# Design review: a nanobody against a Paracoccaceae SH3b domain-containing protein

The target is an SH3b domain-containing protein from Paracoccaceae.

Target sequence: MRPHFAALLALMIATGCSAGSGAVVKGAGPDDLLKLREGPGLDRKIIIGLPDGTRLTRQNCVTTNGKVWCKVFLTDKPGVSGYVSADYLAHR

Starting nanobody, numbered sequentially rather than by an antibody scheme: QVQLVESGGGLVQPGRSLRLSCAASGYTISDDVLAWYRQAPGKQRELVASILTPSIILYADSVKGRFTISRDNGKNTVYLQMNSLKPEDTAVYYCNVGVGKYWGQGTQVTVSS

Backbone model:
Amino acid sequence: MRPHFAALLALMIATGCSAGSGAVVKGAGPDDLLKLREGPGLDRKIIIGLPDGTRLTRQNCVTTNGKVWCKVFLTDKPGVSGYVSADYLAHR
Amino acid sequence: QVQLVESGGGLVQPGRSLRLSCAASGYTISDDVLAWYRQAPGKQRELVASILTPSIILYADSVKGRFTISRDNGKNTVYLQMNSLKPEDTAVYYCNVGVGKYWGQGTQVTVSS
């Protein structure tokens, strides 16, 4: 008896958008870094703080409780990814 | 009561090395983001380096390749190895836990001929 697993091929068009998805952290301030979080929301665990000027590649964004959160990865270190408040993202 | 105590600062000539240590008491750092900041006279405090895991480490561009952050969870301590020091590295260096949650009192690093 062979179990067949339906492979859910979520073919995300997960190639990040080209130059239009580039972002930079702005307005977080010197002591109060932009928090990169495991999920969208202030209650989600902080992965690391990002200073102003950090280059990010922005992916999709979601609206939670009236606030916009975007999935991002660090442009210079793509294995580091998470969610940030869109309030602190400027386009590059 | 949480205390963060920095040590290892001092006066050194350019090109030399220093190693900063920050020992935590009253708080277990093993699951937190650890960081070093610095503040030069008349300037805003800036992030120098931060670490969550060996694969999640961030450096300021001005120190990449010269400074290395590390942690020893067994000693409840974070380190900053500073090589090839320049006069521009002169500052008070602060240990930080939890992205602004707890701060040390700072240790002076002066790089001067």

All structures and outcomes here are computed predictions, judged at the binding interface, and none is measured.

Mutant 1. The binder's Asp32 goes to Glu in CDR1, and Ser55 to Asp in CDR2. Asp32 has no stable contact, and Ser55 only grazes the target's Val80. The model says the pair weakens the interface. Glu32 still reaches nothing, and Asp55 brushes the target's Lys77 and Val80 without forming a salt bridge. These contacts do not explain the loss, and the starting design remains the parent sequence.

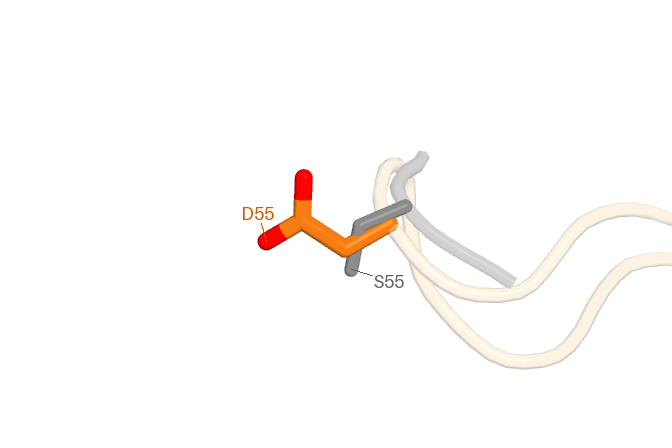
Ser55 to Asp, with the old side chain gray and the new one orange; target residues, blue in close-ups, are too distant to appear here. The close-ups each come from a single predicted structure, whose polar contacts are dashed; only those that persist from model to model count as bonds in the text.

Mutant 2. In CDR2, Leu52 goes to Tyr and Ile57 to Glu. Leu52 rests on the target's Ile47, and Ile57 makes a backbone hydrogen bond to the target's Lys77. As for this pair, the binder is predicted to end up binding worse. Tyr52 keeps the Ile47 contact and adds packing and a hydrogen bond with the target's Lys45, while Glu57 keeps the backbone bond. The added contacts evidently do not ensure a gain, and the parent sequence stays.

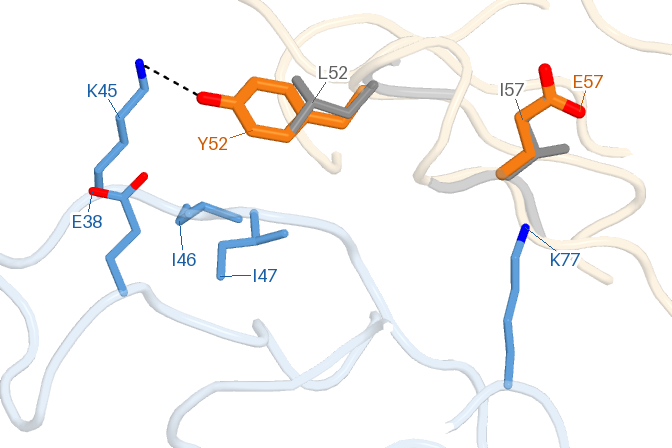
Leu52 to Tyr and Ile57 to Glu, with the target's Glu38, Lys45, Ile46, Ile47 and Lys77.

Mutant 3. Ser50 goes to Ile and Leu52 to Trp. These CDR2 residues lie against Ile48 and Ile47 respectively, neighbors on a target strand. In simulations of the complex, this mutant binds far less favorably than the parent sequence. It has no reliable placement on the target. Two larger side chains may crowd the strand, though neither can be blamed alone, and both are dropped.

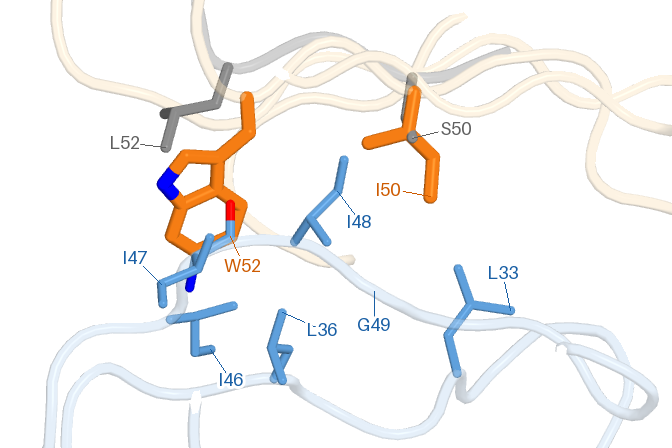
Ser50 to Ile and Leu52 to Trp, overlaid on the earlier pose beside the target's Leu33, Leu36 and Ile46 to Gly49.

Mutant 4. Ile57 goes to Asp and Leu58 to Trp, both in CDR2. Ile57 has its backbone bond to the target's Lys77, and Leu58 sits against the target's Ile48. There is reason to expect that the pair makes binding stronger. Asp57 forms a salt bridge with Lys77, and Trp58 packs against the target's Pro51. In the binder's framework, Lys64 gains a salt bridge to the target's Asp76, although Asp61 also comes near that like charge. The binder's Arg45 loses its salt bridge to the target's Asp31, while Ile56 and Val99 lose packing on the target's Ile48 and Lys35 respectively. The new charge pairs and the broad indole ring plausibly outweigh these losses. This mutant becomes the parent sequence.

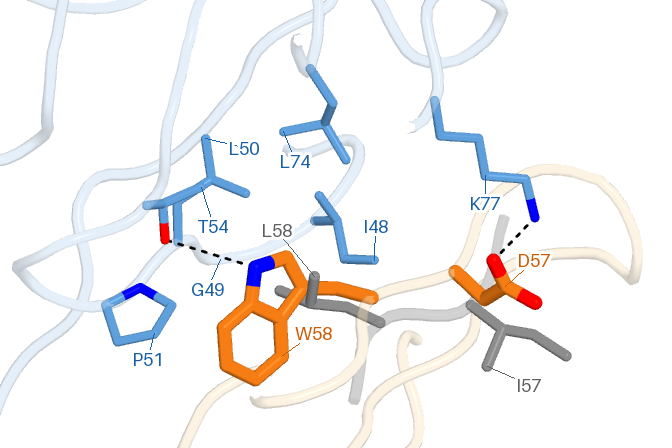
Ile57 to Asp and Leu58 to Trp, with the target's Ile48 to Pro51, Thr54, Leu74 and Lys77.

Mutant 5. The binder's Asp57, salt-bridged to the target's Lys77, goes to Thr. The model says this leaves the interface about as strong as before. Thr57 hydrogen-bonds to the same lysine, which suggests that a small polar side chain serves as well as a charged one. The parent sequence keeps Asp57.

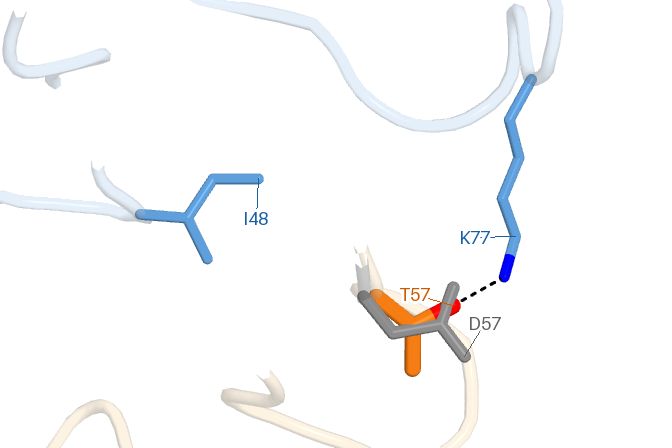
Asp57 to Thr, with the target's Ile48 and Lys77.

Mutant 6. The binder's Ser55 goes to Phe and Asp57 to Gln. Ser55 skims the target's Lys77 and Val80, and Asp57 pairs with Lys77. With these substitutions, the modelled binder ends up binding worse. It adopts a different pose, with Phe55 only brushing the target's Pro51, and Gln57 its Leu33, Ile48 and Gly49. Trading a salt bridge for glancing contacts may account for the loss. Neither substitution is kept.

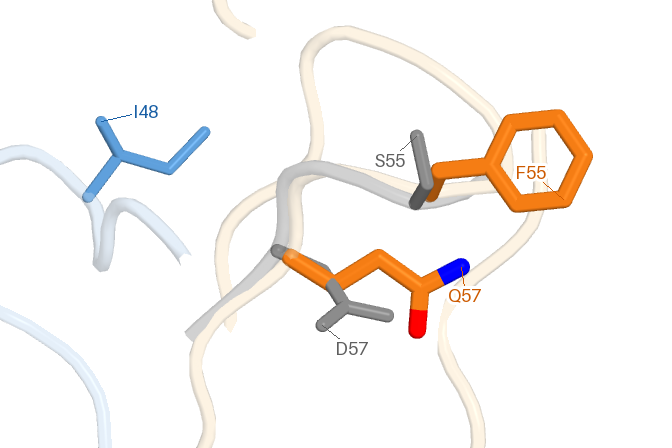
Ser55 to Phe and Asp57 to Gln near the target's Ile48, with the old binder overlaid on the new pose.

Mutant 7. The binder's Leu52 goes to Val and Ser55 to Trp. Leu52 packs against the target's Ile47, while Ser55 lies at the fringe of its Lys77 and Val80. In simulations, this mutant binds far less favorably than the parent sequence, and no dependable pose emerges. Valine may be too short for Ile47, or tryptophan too bulky for the loop, but the two effects cannot be separated. The parent sequence stands.

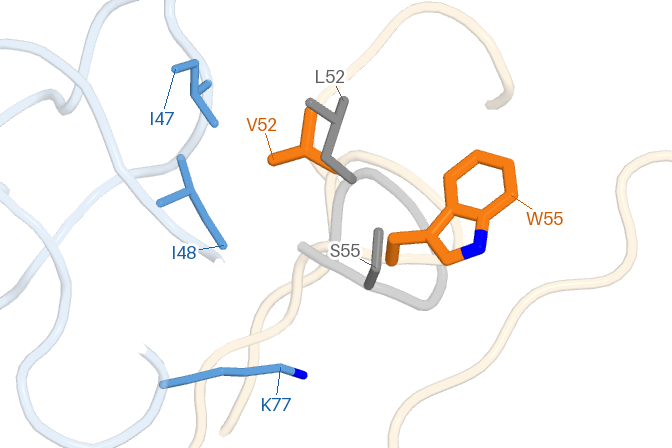
Leu52 to Val and Ser55 to Trp, overlaid on the earlier pose beside the target's Ile47, Ile48 and Lys77.

Mutant 8. Ser30, a CDR1 residue with no lasting target contact, goes to Glu. There is reason to expect that this makes binding neither stronger nor weaker. Glu30 also finds no partner, so its charge probably just faces solvent. It is not carried forward.

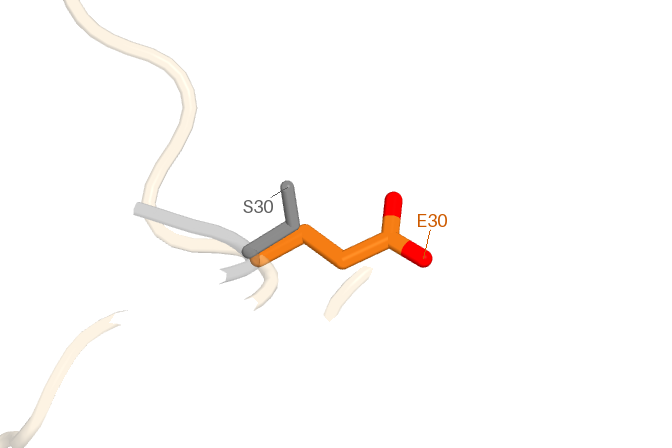
Ser30 to Glu, with no target residue near enough to be drawn.

Mutant 9. In CDR2, Leu52 goes to Tyr and Ile56 to Val. Both old residues lean on the target's Ile47. The model says the pair weakens the interface. Tyr52 hydrogen-bonds to the target's Lys45, and Val56 packs against its Val80, so neither now covers Ile47. Losing that hydrophobic contact is a plausible cost, although it cannot explain mutant 2, where Tyr52 retains it. The parent sequence is unchanged.

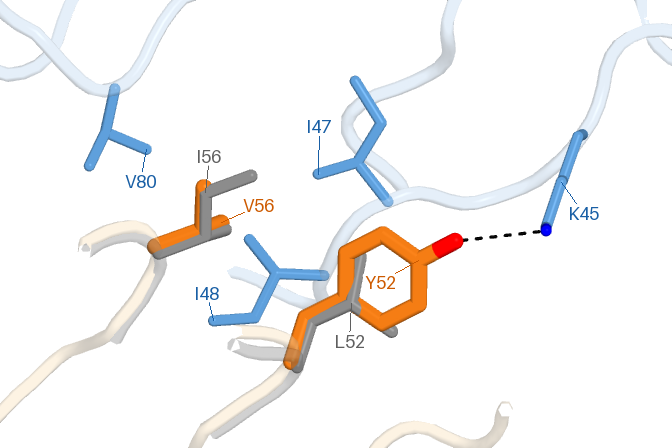
Leu52 to Tyr and Ile56 to Val, with the target's Lys45, Ile47, Ile48 and Val80.

Mutant 10. The binder's Leu52, resting on the target's Ile47, goes to Arg. As for this substitution, the binder is predicted to end up binding better. Arg52 hydrogen-bonds to the backbone of the target's Ile46 and Ile47, despite sitting near the positive charge of the target's Lys45. The binder's Arg45 regains its salt bridge with the target's Asp31, and Ile56 again packs on the target's Ile48. A guanidinium group can donate to neighboring backbone carbonyls at once, which likely outweighs the repulsion. Arg52 joins the parent sequence.

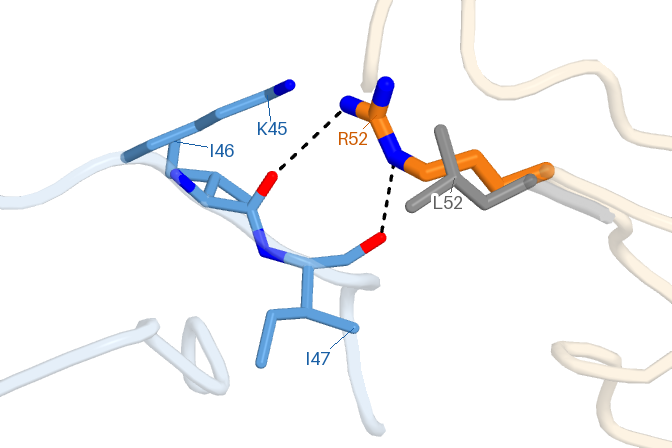
Leu52 to Arg, with the target's Lys45, Ile46 and Ile47.

Mutant 11. The binder's Arg52 goes to Tyr and Asp57 to Ile. Arg52 holds the target backbone at Ile46 and Ile47, and Asp57 pairs with the target's Lys77. In simulations, this mutant binds far less favorably than the parent sequence and cannot be placed with confidence. Removing both polar anchors together probably leaves CDR2 poorly located. Both substitutions are discarded.

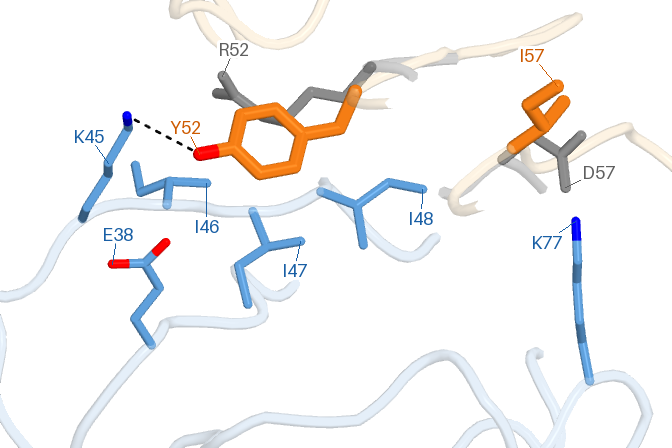
Arg52 to Tyr and Asp57 to Ile, with the target's Glu38, Lys45 to Ile48 and Lys77.

Mutant 12. The binder's Ile56, packed against the target's Ile47 and Ile48, goes to Met. There is reason to expect that this makes binding much weaker. The model settles on no trustworthy pose. Methionine is also hydrophobic, so the likely problem is shape: a longer, flexible chain replaces a compact, branched one. Ile56 stays.

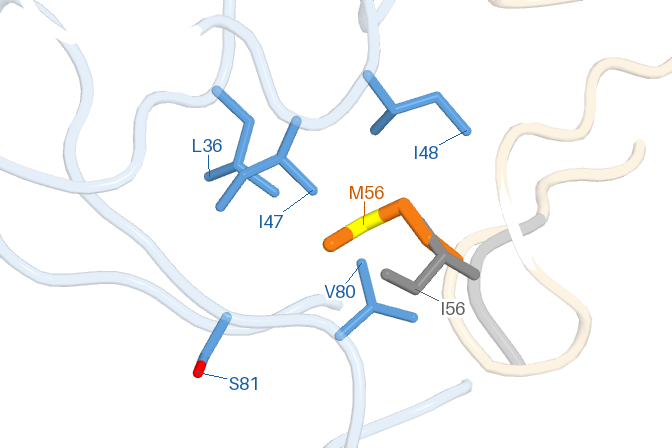
Ile56 to Met, overlaid on the earlier pose beside the target's Leu36, Ile47, Ile48, Val80 and Ser81.

Mutant 13. The binder's Ser55 goes to Asp and Asp57 to Phe. Ser55 makes only light contact with the target's Lys77 and Val80, while Asp57 is salt-bridged to Lys77. The model says the pair greatly weakens the interface, leaving the pose uncertain. A bulky ring may fit poorly beside the lysine, but Asp55 also appears in the weaker mutant 1 and could share the blame. The parent sequence is retained.

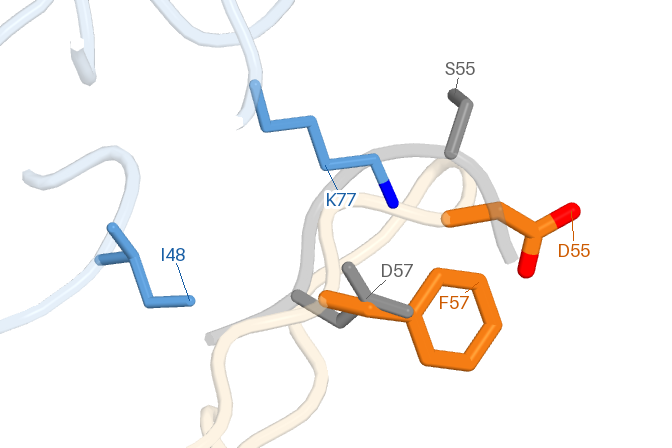
Ser55 to Asp and Asp57 to Phe, overlaid on the earlier pose beside the target's Ile48 and Lys77.

Mutant 14. The binder's Arg52, bonded to the target backbone at Ile46 and Ile47, goes to Gly. With this substitution, the modelled binder ends up binding far worse. Gly52 scarcely reaches the target's Ile47 and Ile48. The binder's Thr53 and Asp57 gain backbone hydrogen bonds with the target's Ile47 and Lys77 respectively, and Val99 packs on the target's Leu33. However, the binder's Trp58 and Asp61 lose the hydrogen bond and salt bridge they have in the parent sequence, to the target's Thr54 and Arg55. Arg52 therefore seems to help position the wider interface, and it stays.

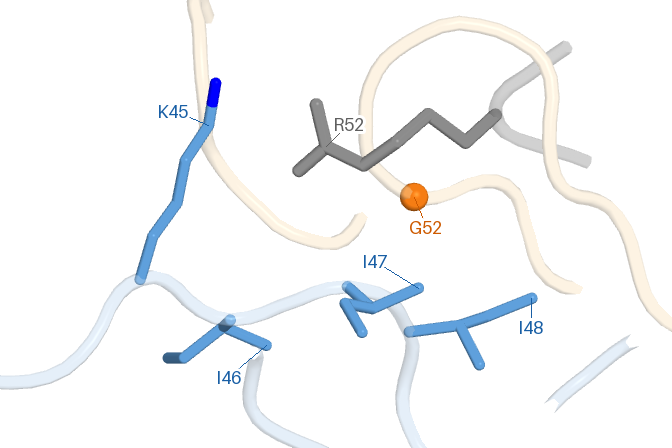
Arg52 to Gly, with the target's Lys45 to Ile48.

Mutant 15. The binder's Arg52, with the same backbone bonds beside the target's Lys45, goes to Lys. In simulations, this mutant binds far less favorably than the parent sequence. Lys52 still bonds to the backbone of the target's Ile46, but only packs against Ile47. Since the charge is unchanged, arginine's advantage probably lies in its flat, forked head spanning both backbone sites. Arg52 is kept.

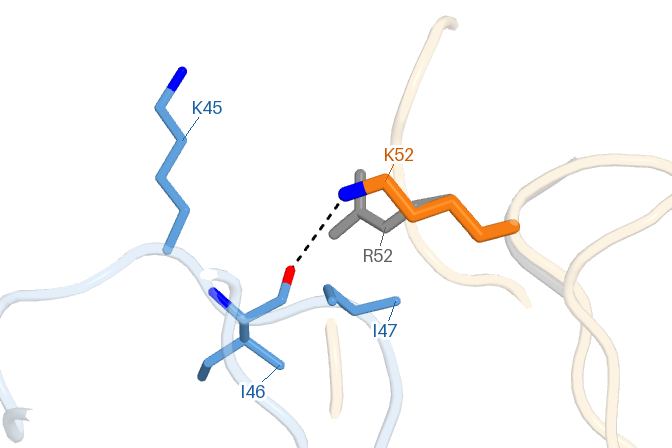
Arg52 to Lys, with the target's Lys45, Ile46 and Ile47.

Mutant 16. The binder's Trp58, which packs on the target's Pro51 and hydrogen-bonds to its Thr54, goes back to Leu. There is reason to expect that this makes binding weaker. Leu58 settles against the target's Ile48, Leu50 and Leu74, and the binder's Val99 gains packing on the target's Leu33. The salt bridge from the binder's Asp61 to the target's Arg55 is lost. Tryptophan apparently offers something that hydrophobic packing alone does not, a broad ring combined with a hydrogen-bond donor. It remains in the parent sequence.

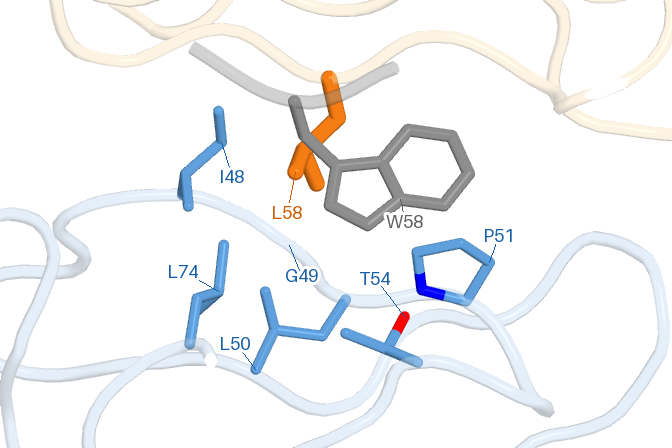
Trp58 to Leu, with the target's Ile48 to Pro51, Thr54 and Leu74.

Mutant 17. Asp57 goes to Thr in CDR2, and Gly100 to Arg in CDR3. Asp57 pairs with the target's Lys77, and Gly100 has no consistent contact. The model says the pair strengthens the interface. Arg100 hydrogen-bonds to the backbone of the target's Asp31 and packs against that residue and Leu33, while the binder's Arg45 gives up its salt bridge to Asp31. Thr57 only grazes the target's Ile48, Leu74, Lys77 and Val80. The binder's Arg52 adds packing on the target's Ile47, and Trp58 on its Leu74. Thr57 alone is neutral in mutant 5, which points to Arg100 as the likelier contributor, although that comparison uses an earlier parent sequence. Both substitutions are carried forward.

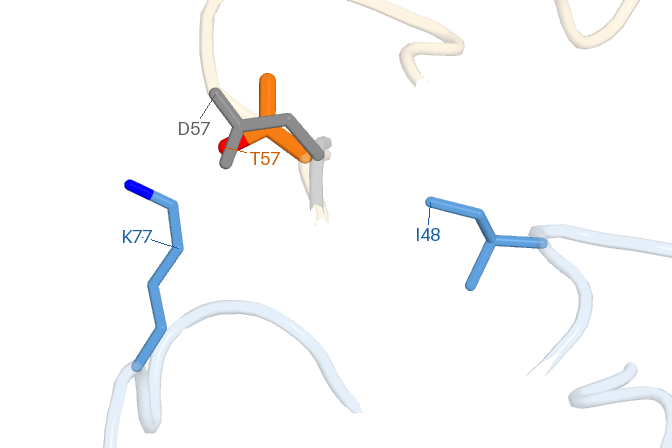
Asp57 to Thr, with the target's Ile48 and Lys77.

Mutant 18. Val99 in CDR3, loosely touching the target's Leu33, Lys35 and Ile46, goes to Leu. As for this substitution, the binder is predicted to end up binding better. Leu99 packs against Ile46, and the neighboring Arg100 gains a salt bridge with the target's Asp31. The longer side chain probably closes a gap and helps seat CDR3. This mutant becomes the parent sequence.

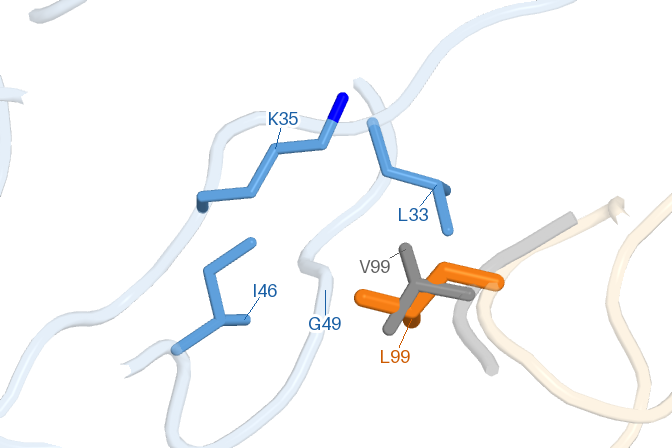
Val99 to Leu, with the target's Leu33, Lys35, Ile46 and Gly49.

Mutant 18 is the best design overall, with a confidently modelled interface and predicted binding far better than that of the starting nanobody. It carries Leu52 to Arg, Ile57 to Thr, Leu58 to Trp, Val99 to Leu and Gly100 to Arg.

Final sequence: QVQLVESGGGLVQPGRSLRLSCAASGYTISDDVLAWYRQAPGKQRELVASIRTPSITWYADSVKGRFTISRDNGKNTVYLQMNSLKPEDTAVYYCNVGLRKYWGQGTQVTVSS

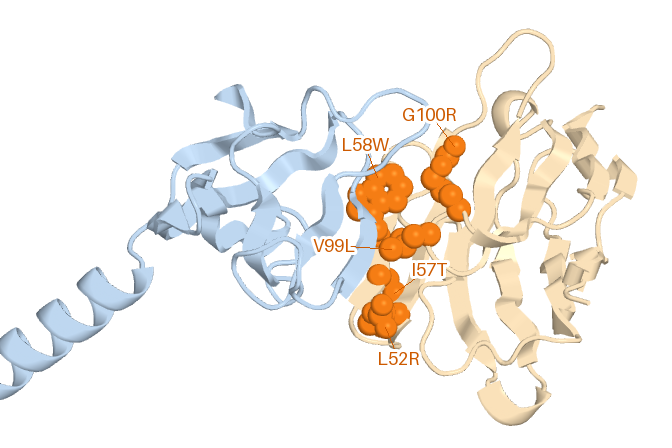
The final complex, with the target pale blue, the binder pale orange and the side chains that differ from the start as orange spheres.

The predictions favor a binder that covers the target's hydrophobic stretch from Ile46 to Ile48 and also bonds to its backbone. Arginine at binder position 52 supplies those bonds, and lysine is no substitute. Branched aliphatic side chains provide most of the cover: the binder's Ile56 on Ile47 and Ile48, Val33 alongside the small Ser50 on Ile48, and Leu99 on Ile46.

Around this core, the predictions favor tryptophan at binder position 58, against the target's Pro51, Leu74 and Thr54, and arginine at 100, facing the target's Asp31. In the binder's framework, Leu47 packs on Pro51, while Asp61 and Lys64 pair with the target's Arg55 and Asp76 respectively, each also lying near a like charge. Binder position 57 accepts a small polar residue, Asp or Thr.

The predictions argue against glycine or lysine at binder position 52, methionine at 56 and leucine at 58. Aromatic residues at 52, 55 or 57, aspartate at 55 and isoleucine at 50 appear only in weaker double mutants, so the case against each is less certain. Added charge at position 30, which does not reach the target, brings no predicted benefit.